# Mutating a minibinder against a GreA/GreB domain protein

The target is a transcription elongation factor GreA/GreB C-terminal domain-containing protein from a Chloroflexota bacterium.

Target sequence: MARRGTSGQPRSHICGGLPVTESKDMVRVGSRVCVNDADGPVEFSIVVPAEADVAEARVSAESPLGRALLGRHVGDEVRYRAPGGVLAVTVVEVHG

Starting binder: SPRARIIKIIRSFKKGRAKEALQELMQAMPGMSREEARELFEELYNQETDPDAKRLIAKILALL

Structure prediction before any mutation:
Amino acid sequence: MARRGTSGQPRSHICGGLPVTESKDMVRVGSRVCVNDADGPVEFSIVVPAEADVAEARVSAESPLGRALLGRHVGDEVRYRAPGGVLAVTVVEVHG
Amino acid sequence: SPRARIIKIIRSFKKGRAKEALQELMQAMPGMSREEARELFEELYNQETDPDAKRLIAKILALL
């Protein structure tokens, strides 16, 4: 009896027998992100503080913007604290 | 010097080119520690009166 095996499914977690939609494309340390606001898109990587280097577009996860982006998804409007008040960006791309 | 270049970028940028100015400021920072950059941009923020320039500086500070 020849069988085509079912494709190798990733090990997924089924929570309590209820369907749960898992988040994808979430910003985390190591992500390369593109954000957009009225001034236009900006691209950078989220890194641990020790690796931060703004000149190389490596933004600390502990910076005001980096902290606000952790856990966000494409399409989210993200508010962050800056001098003079609250600013906002939209997450338009997440890679990694 | 990085300080002089940063001041020039802030003084000369055009409102419609804030993205380019932000990128130029980021690229002017090599050799500055986080603490040096924060101190400089906080000083510049407090001295600046133009709202568009203040917002540009605030965006840099939010990366630090």

All structures and outcomes here are computational predictions, and none has been tested in the lab.

## R55K and L63M

On the binder's fourth helix, Arg55 forms a salt bridge with target Asp39, and Leu63 nestles among target Val54, Val59 and Leu65. What do the conservative swaps R55K and L63M do?

Prediction: Computed binding is essentially unchanged, so the starting design remains the baseline. Met63 keeps the same nonpolar neighbors, while Lys55 gives up the salt bridge and leans on target Leu87. That bridge may be dispensable.

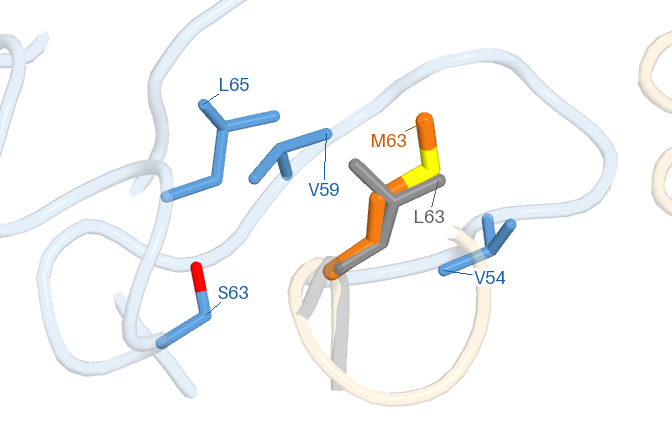
L63M beside target Val54, Val59 and Leu65, with the old side chain in gray, the new one in orange and target residues in blue. Throughout, dashed lines are the polar contacts of just the one model drawn; only those that persist from model to model count as bonds in the text.

## Y45L

Binder Tyr45, on helix 3, rests against target Pro83 and hydrogen bonds to the backbone of Gly84. How does Y45L fare?

Prediction: The variant comes out about level, and the baseline stands. Leu45 touches target Gly84 without the hydrogen bond. Other contacts shift, including a new hydrogen bond from binder Gln27 to the backbone of target Ala55, which may offset the loss.

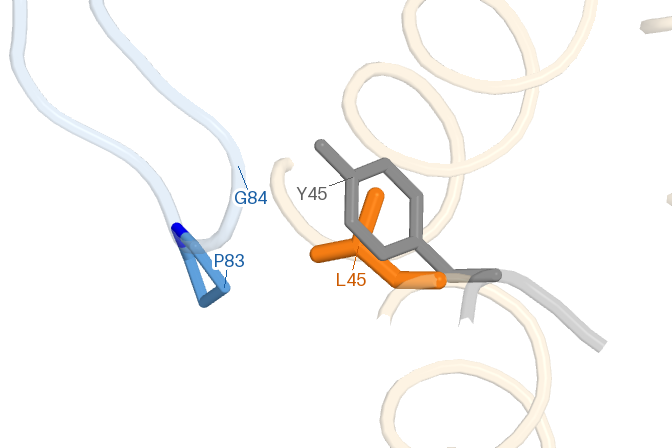
Y45L next to target Pro83 and Gly84.

## L22F and Y45W

Binder Leu22, on helix 2, only grazes target Val42, while Tyr45 meets target Pro83 and Gly84. What happens when L22F and Y45W enlarge both?

Prediction: Predicted affinity increases, and this variant becomes the baseline. Phe22 reaches target Val42 and Phe44, and Trp45 lies against Pro83 and Gly84 without tyrosine's hydrogen bond. Burying more nonpolar surface probably helps, though neither mutation can be credited alone.

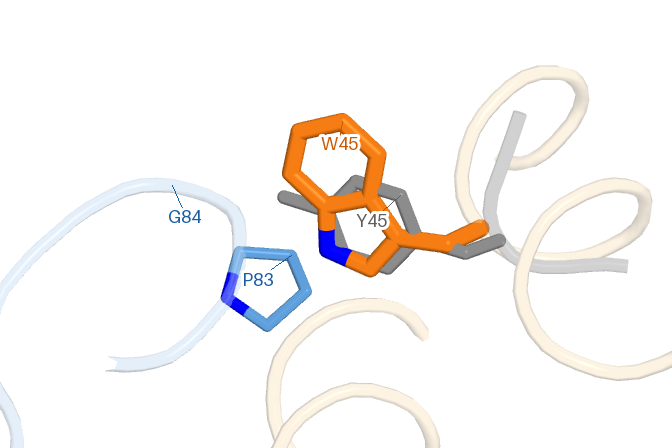
Y45W with target Pro83 and Gly84.

## L61K and A62W

On helix 4, binder Leu61 contacts target Pro83. Its neighbor Ala62 touches target Tyr80 and shares a backbone hydrogen bond with target Leu65. What follows from L61K and A62W?

Prediction: The calculation strongly disfavors the pair. Lys61 leaves Pro83 and only brushes target Pro64. Trp62 keeps the hydrogen bond and spreads onto target Pro64, Leu87 and Val89, but binder Ala18 and Lys19 lose contacts. The large ring may lever helix 2 away, and losing the leucine may add to the cost.

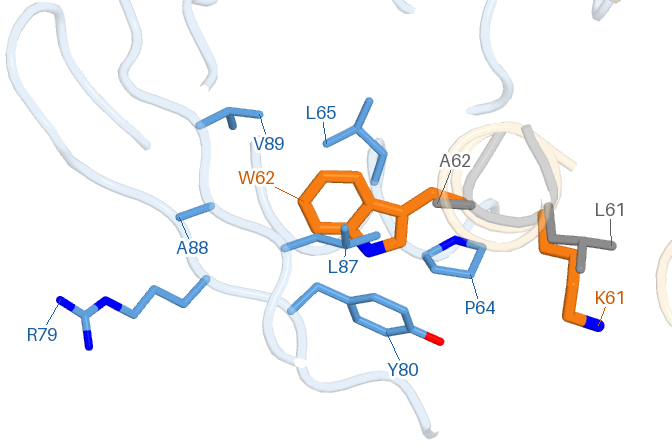
A62W and L61K amid target Pro64, Leu65, Tyr80, Leu87 and Val89.

## A18I and L64W

Binder Ala18, on helix 2, sits against target Asp39, and the binder's terminal Leu64 skims target Val54, Ser63 and Pro64. How does the added bulk of A18I and L64W play out?

Prediction: Modelled binding is sharply reduced. Ile18 still meets Asp39 and Trp64 settles on Val54, but binder Lys19 loses its hydrogen bond to target Pro41. Crowding at either site is plausible, although these modest contact changes do not explain so large a drop.

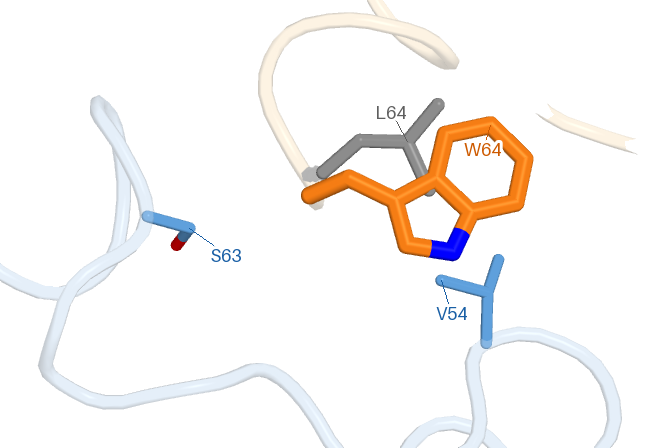
L64W near target Val54 and Ser63.

## K19N

Binder Lys19, on helix 2, runs along target Asp39 and Gly40 and hydrogen bonds to the backbone of Pro41. Does removing its charge with K19N matter?

Prediction: Expected affinity holds about steady, and the baseline keeps lysine. Asn19 reproduces these contacts, hydrogen bond included, which suggests that a positive charge is not essential here.

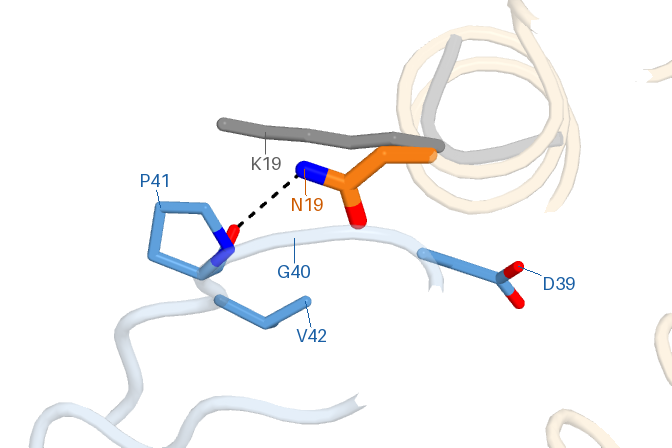
K19N alongside target Asp39, Gly40, Pro41 and Val42.

## F22Y

Binder Phe22 lies against target Val42 and Phe44. What is the effect of adding a hydroxyl with F22Y?

Prediction: Predicted affinity decreases. Tyr22 retains Val42 but loses Phe44. A hydroxyl is costly to bury without a hydrogen bond partner, so it probably suits this nonpolar patch poorly.

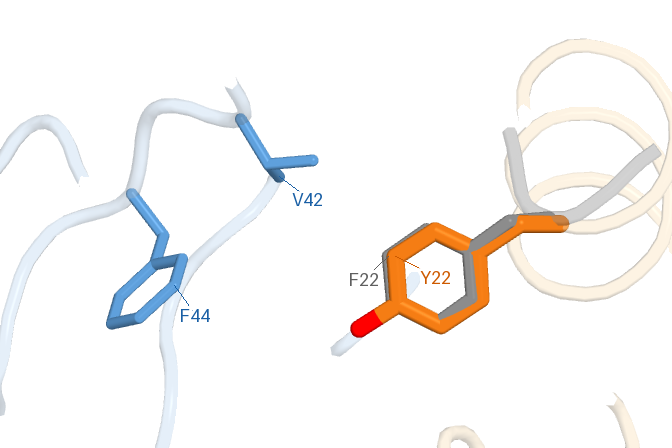
F22Y with target Val42 and Phe44.

## L61M

Binder Leu61 leans on target Pro83. How does the unbranched side chain of L61M compare?

Prediction: The calculation has no real preference, and leucine stays. Met61 makes the same contact, so either medium-sized hydrophobic residue seems able to cover the proline ring.

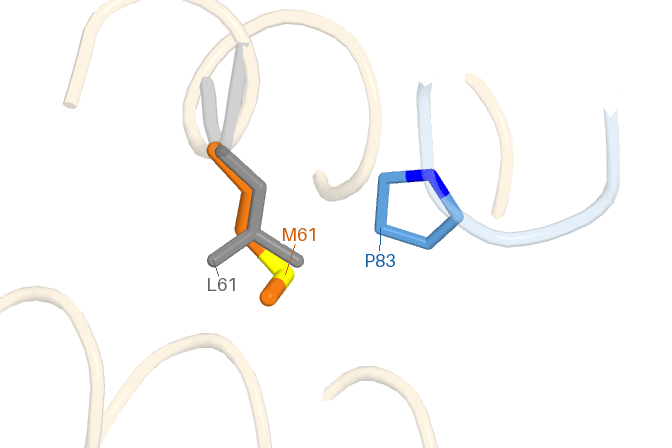
L61M beside target Pro83.

## A62P

Binder Ala62 sits against target Tyr80, close enough to target Leu65 for their backbones to hydrogen bond. What does A62P do here?

Prediction: Computed affinity falls steeply. Pro62 keeps those interactions and adds contact with target Ala82 and a backbone hydrogen bond to target Ser63, yet binder Ala18, Lys19 and Phe22 all lose contacts. Proline lacks the amide hydrogen a helix relies on, so it may distort helix 4 and shift how the binder sits.

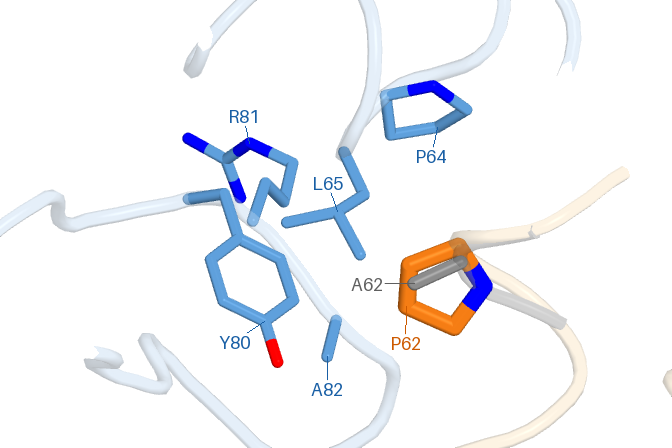
A62P among target Pro64, Leu65, Tyr80 and Ala82.

## F22G and P30I

Binder Phe22 covers target Val42 and Phe44, and Pro30, in the loop after helix 2, touches target Ala55. What comes of combining F22G and P30I?

Prediction: Predicted binding is reduced. Ile30 still touches Ala55, but Gly22 has no lasting contact, and binder Lys19 and Met26 slip from target Gly40 and Ala57, respectively. Replacing a ring with helix-weakening glycine is the likelier cause, though the mutations are not separated.

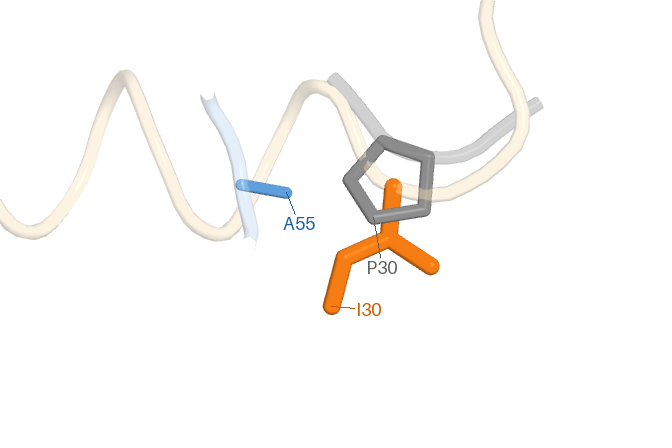
P30I next to target Ala55.

## L63F

In the baseline, binder Leu63 is surrounded by target Phe44, Val54, Val59 and Leu65. How does this hydrophobic pocket respond to L63F?

Prediction: The variant is heavily disfavored by the calculation. Phe63 trades Val54 for target Val42, while binder Lys19, Phe22 and Met26 each lose a contact. Since methionine is tolerated here alongside R55K, the trouble is probably the bulk and rigidity of the ring.

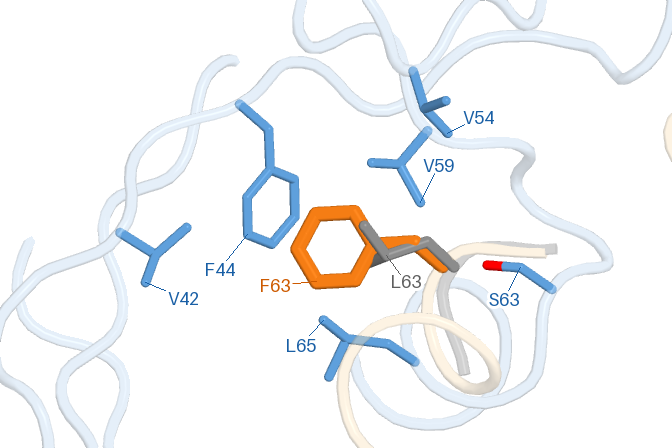
L63F with target Val42, Phe44, Val54, Val59 and Leu65.

## K19A

Binder Lys19 contacts target Asp39 and Gly40 and bonds to the Pro41 backbone. What if K19A trims it to a methyl group?

Prediction: Modelled affinity decreases. Ala19 makes only glancing contact with Asp39, and the hydrogen bond is gone. Taken with K19N, this suggests the position needs enough reach and polarity to engage the target backbone.

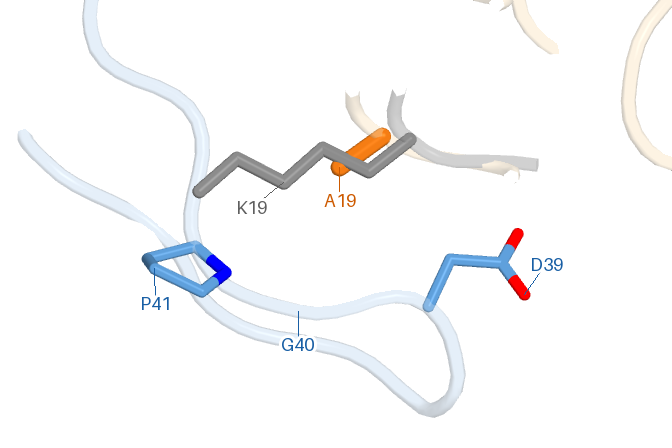
K19A near target Asp39, Gly40 and Pro41.

## L64M

Leu64, at the binder's C terminus, lightly brushes target Val54, Ser63 and Pro64. Does L64M make a difference?

Prediction: Computed binding hardly moves, and the baseline is retained. Met64 is just as loosely engaged, so this chain end probably contributes little with either residue.

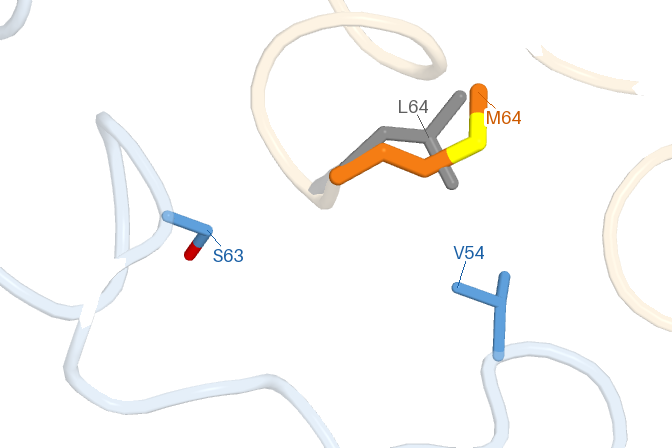
L64M beside target Val54 and Ser63.

## M26L and K59G

Binder Met26, on helix 2, fits against target Phe44, Val54 and Ala57. On helix 4, Lys59 forms salt bridges with target Asp37 and Asp39. Where do M26L and K59G lead?

Prediction: Predicted affinity drops a long way. Leu26 retains only Val54, Gly59 loses touch with the target, and binder Ala18 and Lys19 shed contacts too. Lost charge pairing, a more flexible helix and leucine's shorter reach could all contribute.

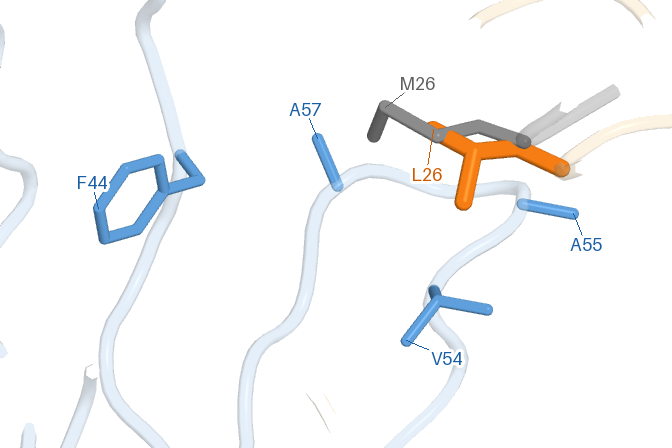
M26L with target Phe44, Val54, Ala55 and Ala57.

## P30K

The binder's loop residue Pro30 rests on target Ala55. What happens when P30K places a long, charged side chain there?

Prediction: Predicted binding is improved, and P30K joins L22F and Y45W in the baseline. Lys30 keeps the Ala55 contact and adds salt bridges to target Asp53 and Glu56. The gain likely comes from complementing this acidic loop, which neither proline nor isoleucine can do.

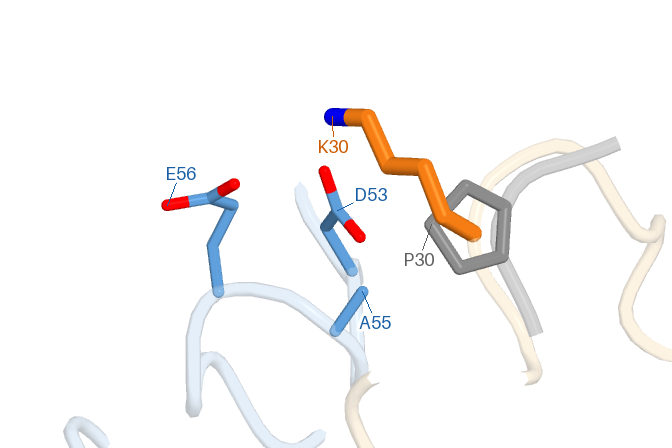
P30K with target Asp53, Ala55 and Glu56.

## M26W and K59I

Binder Met26 now touches target Val54 and Ala57, while Lys59 pairs with target Asp37 and Asp39. How do M26W and K59I compare with this arrangement?

Prediction: Expected binding is greatly reduced. Trp26 meets only Val54, and Ile59 touches Asp37 with no salt bridge. Binder Asp52 ends up near the like-charged Asp39, and binder Lys30 loses target Glu56. Unpaired negative charge is a plausible cause, but a poor fit of tryptophan could matter as well.

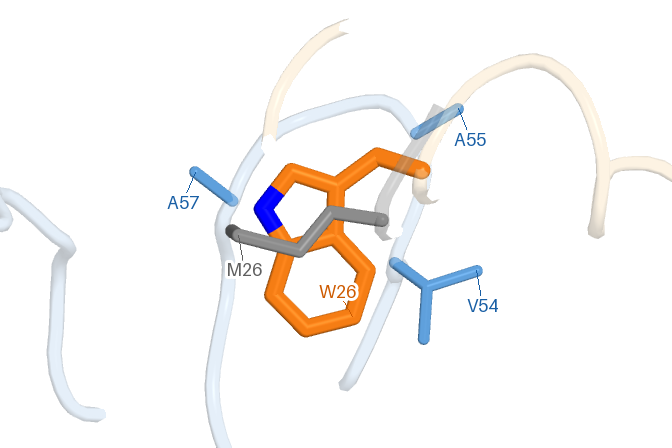
M26W near target Val54, Ala55 and Ala57.

## R55Q and A58M

On helix 4 of the baseline, Arg55 forms salt bridges with target Asp37 and Asp39, and Ala58 touches target Pro83. What do R55Q and A58M change?

Prediction: Modelled affinity stays about the same, so neither mutation is kept. Gln55 merely grazes target Leu87, while Met58 extends over target Gly84, Gly85 and Leu87. The new packing may compensate for the missing salt bridges, or binder Lys59 may satisfy the aspartates well enough alone.

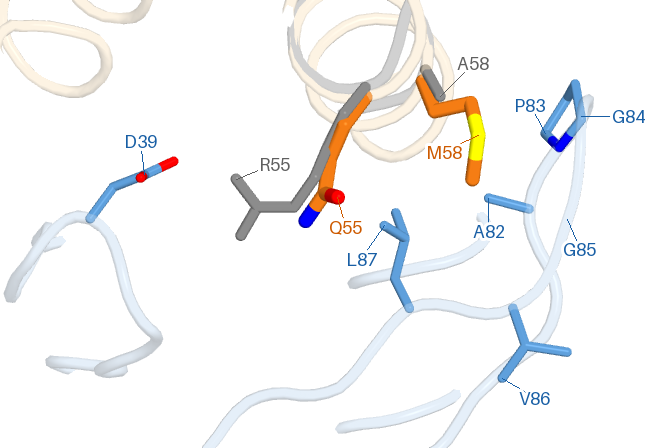
A58M and R55Q with target Asp39, Pro83, Gly84, Gly85 and Leu87.

## L22F, P30K and Y45W together

The best design carries these three mutations, and its predicted binding is far better than that of the start, with a confidently modelled interface.

Final binder: SPRARIIKIIRSFKKGRAKEAFQELMQAMKGMSREEARELFEELWNQETDPDAKRLIAKILALL

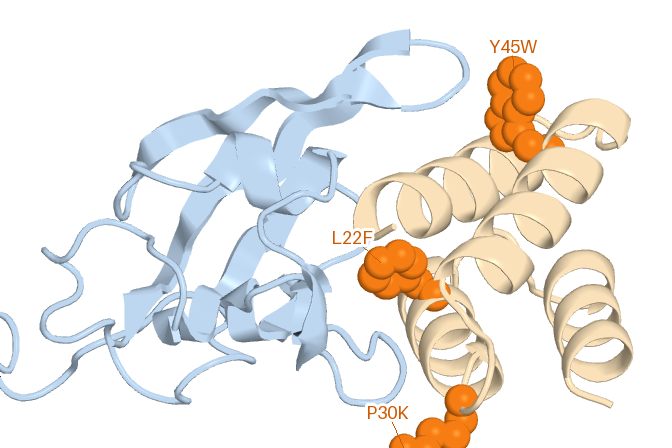
The whole final complex, with the target in pale blue, the binder in pale orange and side chains that differ from the start as orange spheres.

## What this target wants from a binder

The predictions favor a closely fitted hydrophobic center. Binder position 22 does best with phenylalanine, facing target Val42, and position 63 suits leucine or methionine against target Val54, Val59 and Leu65. Alanine at 62 allows a close backbone approach to Leu65. Around target Pro83, the best design uses Trp45 and Leu61, although tryptophan's own contribution is unresolved and methionine also serves at 61.

Beside that center, the calculations favor positive charge facing the acidic patches: binder Lys30 for target Asp53 and Glu56, and probably binder Lys59 for target Asp37 and Asp39. Binder Met26 and Lys59 only ever change together, at a large predicted cost, so both are worth keeping. Binder Arg55 appears more replaceable, and position 19 accepts polar lysine or asparagine.

The predictions argue against tyrosine at binder position 22, alanine at 19, proline at 62 and phenylalanine at 63. Glycine at 22 and tryptophan at 26, 62 or 64 are also suspect, though each appears only with a second mutation. Extra contacts at one position seem a poor bargain when they loosen helix 2 from the target.